# Substitutions in a minibinder against an HTH IS408-type domain-containing protein

A lone tryptophan sits on a helix in this binding site, in the company of lysines and of loops bearing leucine, isoleucine and methionine. The target is an HTH IS408-type domain-containing protein from Bacillota, and the binder is a helical miniprotein of 66 residues. All structures and outcomes here are computed predictions, with no experimental measurement behind them.

Target sequence: MTQYREILRLHSQGISQRSIARSCQCSHDRVSQVITKAATSEICWPLDPKITDPVLEQSLYPKKISRKSSRRYPDYAYIDKEMMRNGVTLKLLWKEFCEECHQAQALLLMYSQFCFHYREFVEKKRATMHTPRKPGEQIEVD

Starting binder: SGEELARRLAMRPFMRQQFEVHMEEGRDRVARARAEGKSVDAILAEMRAYRRDYEEFMAELSEGLQ

Modelled complex:
Amino acid sequence: MTQYREILRLHSQGISQRSIARSCQCSHDRVSQVITKAATSEICWPLDPKITDPVLEQSLYPKKISRKSSRRYPDYAYIDKEMMRNGVTLKLLWKEFCEECHQAQALLLMYSQFCFHYREFVEKKRATMHTPRKPGEQIEVD
Amino acid sequence: SGEELARRLAMRPFMRQQFEVHMEEGRDRVARARAEGKSVDAILAEMRAYRRDYEEFMAELSEGLQ
């Protein structure tokens, strides 16, 4: 792990990038990149002790998110089953999905799209089944 | 608290990337609407609906991802 805190601390003291590179055992180019990235991210010394090197790595060099490679799809079969439980709403399940995406650094889904896809799932399920909806199933929110 | 500062710092680039990707989707929706020959009024209505959905999405996330 790059010593992000130490690089920024020594930089704030006016220590040259070459000296910082020797002290932190990394290349001059790496030190320069970290200092530049921190500046463009409005991250400067002093830093709260809870802002650790892992936090700084996540903040300065986040995993790239794209709609093609980072899109996760909810398990709507699971969601439909959960909707049968007392007190469970579609918005609650959407927030849980968003938390899972955040943990995975994946693209989030807007609530309107989540609901649209759930509606499609339910309609397809009904079209392939000739049984009525189960009792207590929540109606869809538009 | 220092833990909250750390969480907010890590969250900033994630939310920025979310914004950027969703703006790409919005632009693509407008381009498709124009290619399909939708009226200016229909395109503007779609843009306003998308923006409203996005603003609600951001508000819910600010409260839910803490």

Each mutant is made from the working design, meaning the best so far. Substitutions are always in the binder.

## Glutamate in place of Phe14

With glutamate in place of Phe14, the working design is predicted to remain the better binder. Phe14, on helix 1, lies against target Ile65, His102, Gln105 and Leu108. The mutant cannot be placed reliably, but a charge probably suits this partly hydrophobic patch poorly.

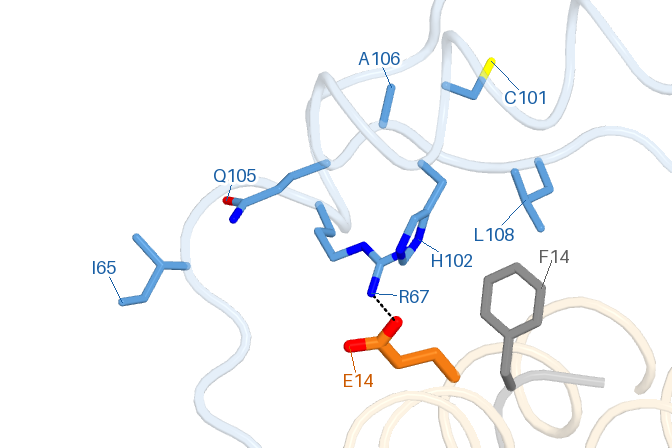
Glutamate (orange) in place of Phe14 (gray), with target residues including Ile65, His102 and Leu108 in blue. Each close-up shows one of several predicted models, with close polar atoms joined by dashes; only those that persist from model to model count as bonds in the text.

## Arginine in place of Phe14, tyrosine in place of Gln18

Introducing arginine at 14 and tyrosine at 18 sharply lowers predicted affinity. Gln18 hydrogen-bonds to the target backbone at Ala106 and Leu108. No dependable pose emerges, and losing either the ring or the amide could be responsible.

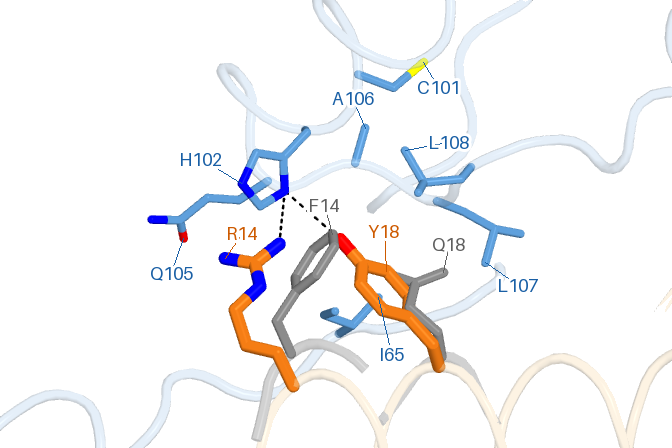
Arginine in place of Phe14 and tyrosine in place of Gln18, near target His102 and Leu108.

## Leucine in place of Ala6, arginine in place of Gln18

With leucine at 6 and arginine at 18, binding is expected to be much poorer. Ala6 nestles against target Lys50, Ile51 and Val55. Leucine may crowd that spot, or arginine may disrupt the backbone bonds, but the mutant's placement is uncertain.

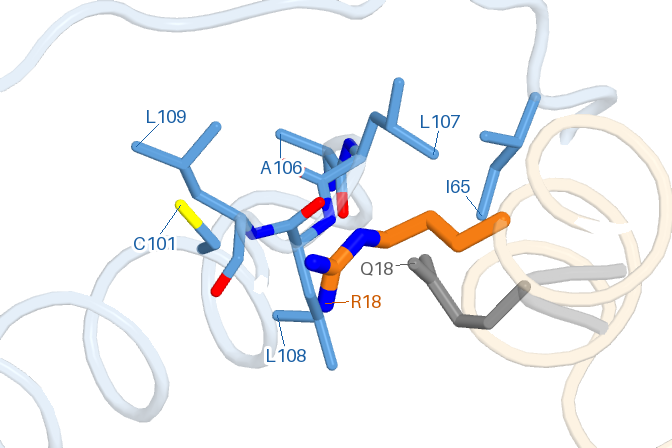
Arginine in place of Gln18, overlaid on the earlier pose near target Ala106 and Leu108.

## Tyrosine in place of Leu9, valine in place of Gln18

Bearing tyrosine at 9 and valine at 18, the binder is predicted to bind far less strongly, with no settled pose. Leu9 contacts target Ile43, Ile51 and Ser59. Tyrosine may be too bulky there, while valine's side chain cannot hydrogen-bond.

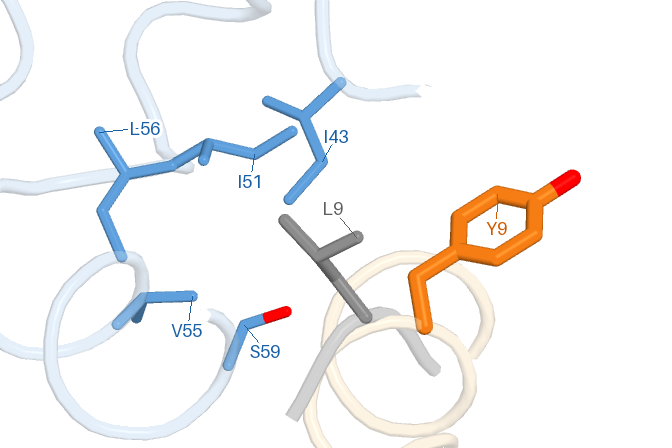
Tyrosine in place of Leu9, overlaid on the earlier pose near target Ile43, Ile51 and Ser59.

## Serine in place of Arg12

For the mutant with serine at 12, computed binding strength shrinks. Arg12 hydrogen-bonds to the backbone of target Ser41. Serine is probably too short to reach, though its contacts are unresolved.

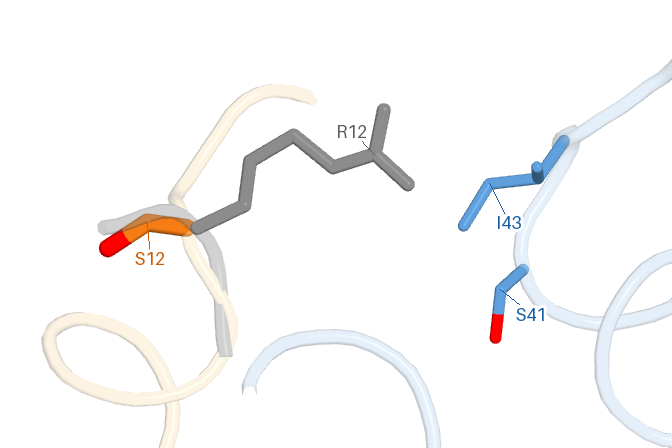
Serine in place of Arg12, overlaid on the earlier pose near target Ser41 and Ile43.

## Glycine in place of Phe14, phenylalanine in place of Val21

Against glycine at 14 and phenylalanine at 21, the working design is predicted to be much the better binder. Val21 rests on target Arg67 and Leu107, where a ring may not fit. Glycine removes the side chain at 14 and tends to destabilize helices. No reliable structure helps separate these effects.

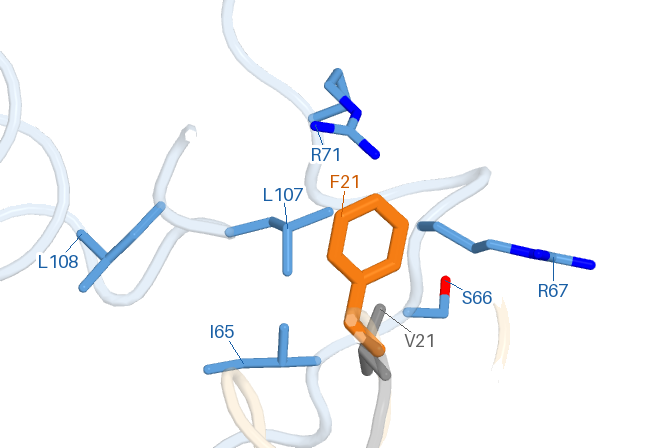
Phenylalanine in place of Val21, overlaid on the earlier pose near target Arg67 and Leu107.

## Histidine in place of Ala10

Introducing histidine at 10 leaves predicted affinity about unchanged. Alanine only grazes target Gln58, whereas histidine lies against it and hydrogen-bonds to target His102. The added contacts bring no evident benefit, so Ala10 stays.

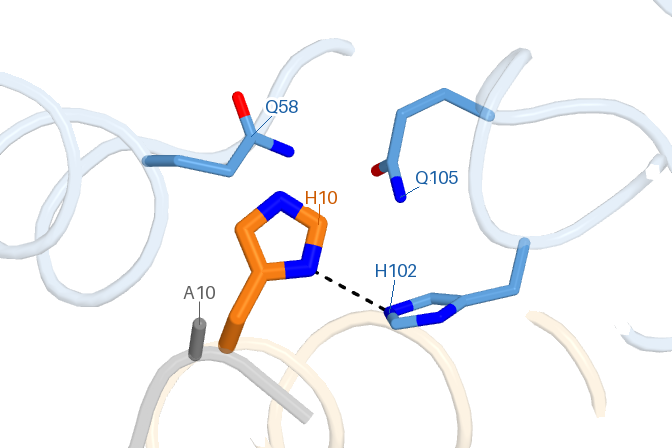
Histidine in place of Ala10, with target Gln58, His102 and Gln105.

## Leucine in place of Phe14, glutamine in place of Glu24

With leucine at 14 and glutamine at 24, binding is expected to be poorer. Leucine offers less surface than phenylalanine, and glutamine removes a negative charge beside target Arg67. Either could matter, and the new geometry is uncertain.

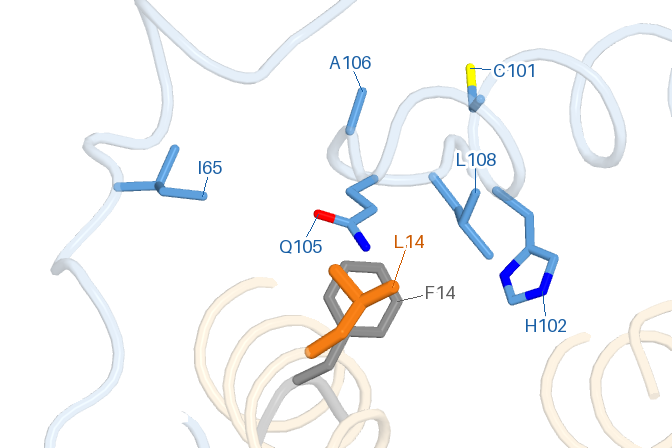
Leucine in place of Phe14, with target Ile65, His102 and Leu108.

## Isoleucine in place of Gln18

Bearing isoleucine at 18, the binder is predicted to bind far less strongly and has no convincing pose. This mutant isolates the position. It suggests that hydrophobic contact with target Leu107 and Leu108 cannot replace hydrogen bonding to that loop's backbone.

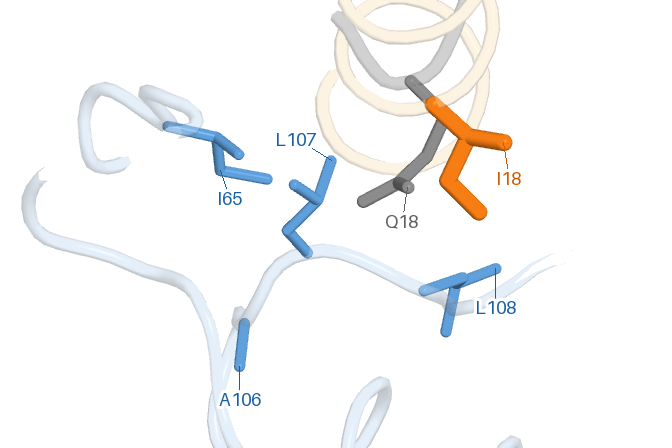
Isoleucine in place of Gln18, overlaid on the earlier pose near target Ala106, Leu107 and Leu108.

## Isoleucine in place of Gln18, tryptophan in place of Glu25

With isoleucine at 18 and tryptophan at 25, computed binding strength drops steeply. Glu25 only brushes target Arg67, and a large aromatic there does not restore a credible pose. The starting binder is still the working design.

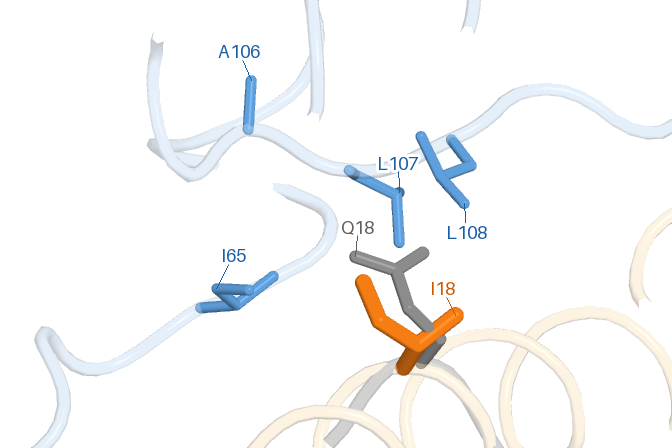
Isoleucine in place of Gln18, overlaid on the earlier pose near target Ile65 and Leu108.

## Asparagine in place of Gln18, isoleucine in place of Tyr50

With asparagine at 18 and isoleucine at 50, the mutant is predicted to far outperform the working design. Asparagine keeps the backbone hydrogen bond to target Leu108, though not to Ala106. On helix 2, Tyr50 leans on target Met110, while isoleucine finds no consistent partner.

Binder Met11 gains contact with target Cys98 and Glu99, and binder Met15 with target Trp94. Smaller side chains may let the helices settle differently, but neither substitution can take sole credit. Both are carried forward.

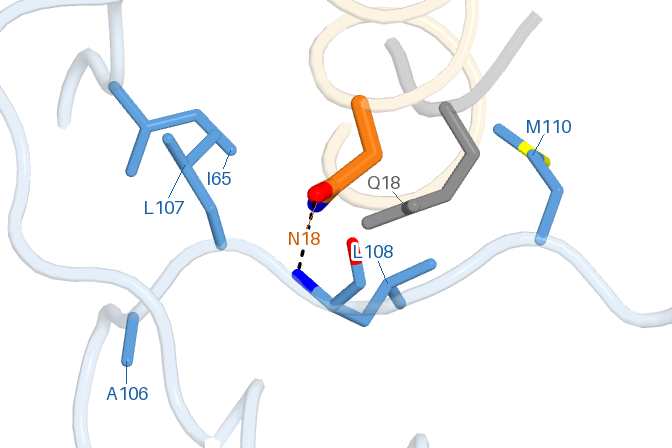
Asparagine in place of Gln18, with target Leu107, Leu108 and Met110.

## Glutamine in place of Leu65

Introducing glutamine at 65 greatly increases predicted affinity. Leu65 by now only skims target Glu42, and glutamine makes no lasting contact, so local contacts do not explain the gain. Elsewhere, binder Met15 reaches target Met110 and binder His22 bonds to the backbone of target Leu108, while binder Ala6 loses some packing. Gln65 joins the working design.

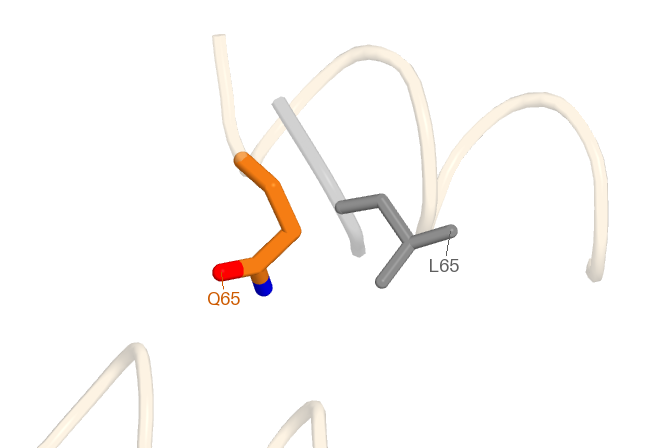
Glutamine in place of Leu65, with the old binder overlaid on the new pose and no target residue close enough to draw.

## Histidine in place of Ala10, alanine in place of Pro13

With histidine at 10 and alanine at 13, binding is expected to be comparable. Histidine keeps the contact with target Gln58 and adds Val55 and Ser59, bonding to the Val55 backbone. Alanine covers target Ser59 and Pro62 as proline does. Binder Gln17 loses its bond to the backbone of target Ile65, perhaps offsetting the gains. Neither substitution is kept.

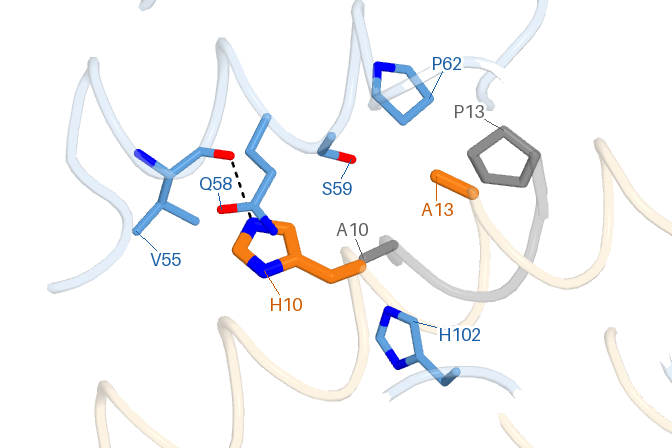
Histidine in place of Ala10 and alanine in place of Pro13, with target Val55, Ser59 and Pro62.

## Histidine in place of Ala10, methionine in place of Phe57

Bearing histidine at 10 and methionine at 57, the binder is predicted to bind far less strongly. Histidine again reaches target Val55, but position 57 trades target Trp94 for Met110, and binder Glu25 stops packing against target Arg67. Leaving the tryptophan may contribute.

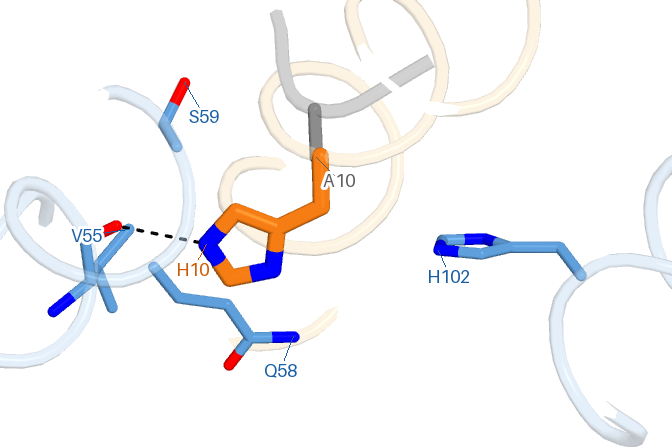
Histidine in place of Ala10, with target Val55, Gln58 and Ser59.

## Glutamine in place of Glu25, valine in place of Ile50

With glutamine at 25 and valine at 50, computed binding strength falls sharply. In the working design, Glu25 forms a salt bridge with target Arg71, and Ile50 now touches target Met110 and Gln113. Glutamine keeps only a hydrogen bond to Arg71, and the shorter valine loses steady contact. Either loss could account for the fall.

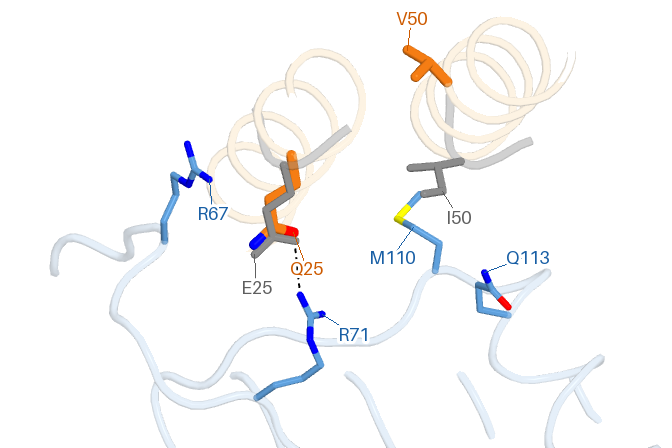
Glutamine in place of Glu25 and valine in place of Ile50, with target Arg71, Met110 and Gln113.

## Methionine in place of Phe57

With methionine alone at 57, the mutant is predicted to match the working design, and Phe57 stays. Methionine here rests against target Trp94 as phenylalanine does, suggesting that a ring is optional. The earlier loss alongside His10 may therefore depend on the combination.

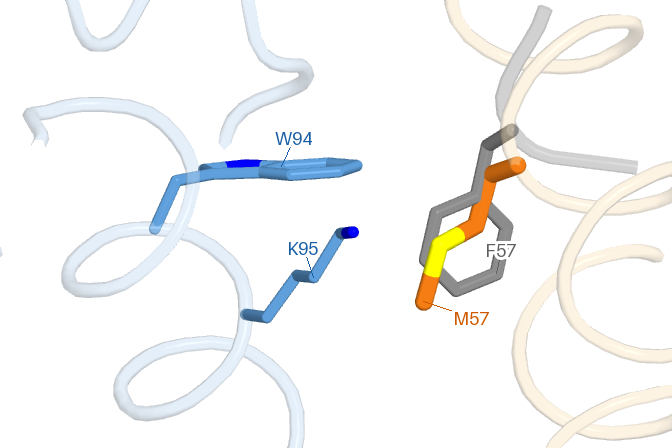
Methionine in place of Phe57, with target Trp94 and Lys95.

## Leucine in place of Phe14

Introducing leucine alone at 14 greatly decreases predicted affinity. Phenylalanine spans target Ile65, Cys101, His102 and Leu108, while leucine holds only Ile65. Hydrophobicity without the ring's breadth appears insufficient.

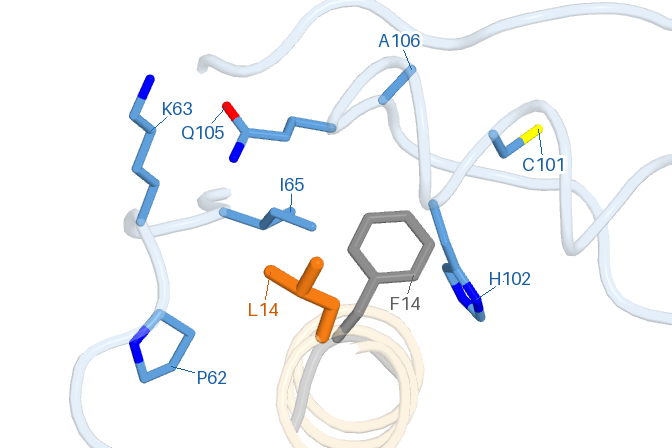
Leucine in place of Phe14, with target Ile65, Cys101 and His102.

## What this target wants from a binder

The best design carries Asn18, Ile50 and Gln65, and is predicted to bind far better than the start.

Final binder: SGEELARRLAMRPFMRQNFEVHMEEGRDRVARARAEGKSVDAILAEMRAIRRDYEEFMAELSEGQQ

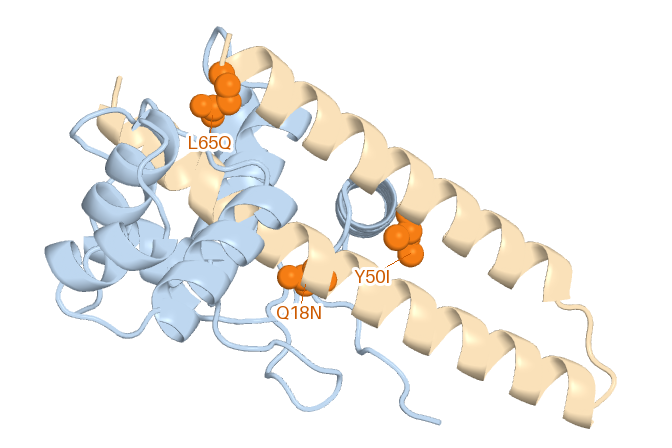
The final complex, with the target pale blue, the binder pale orange and the substituted side chains as orange spheres.

The predictions favor an interface carried mainly by helix 1. They prefer phenylalanine at 14, an amide at 18 that can bond to the backbone of target Leu108, and arginine at 12 to reach target Ser41. In the final model, binder Leu9, Met11 and Met15 add hydrophobic packing, and acidic residues at 24, 25 and 28 pair with target Arg67 and Arg71.

On helix 2, they favor phenylalanine or methionine at 57 against target Trp94, and glutamine over leucine at 65. Asn18, Glu25 and Ile50 are supported only by paired substitutions.

The predictions argue against smaller or charged residues at 14, hydrophobic or bulky replacements at 18, and combining His10 with Met57. Extra contacts alone, as histidine makes at 10, do not ensure better predicted binding.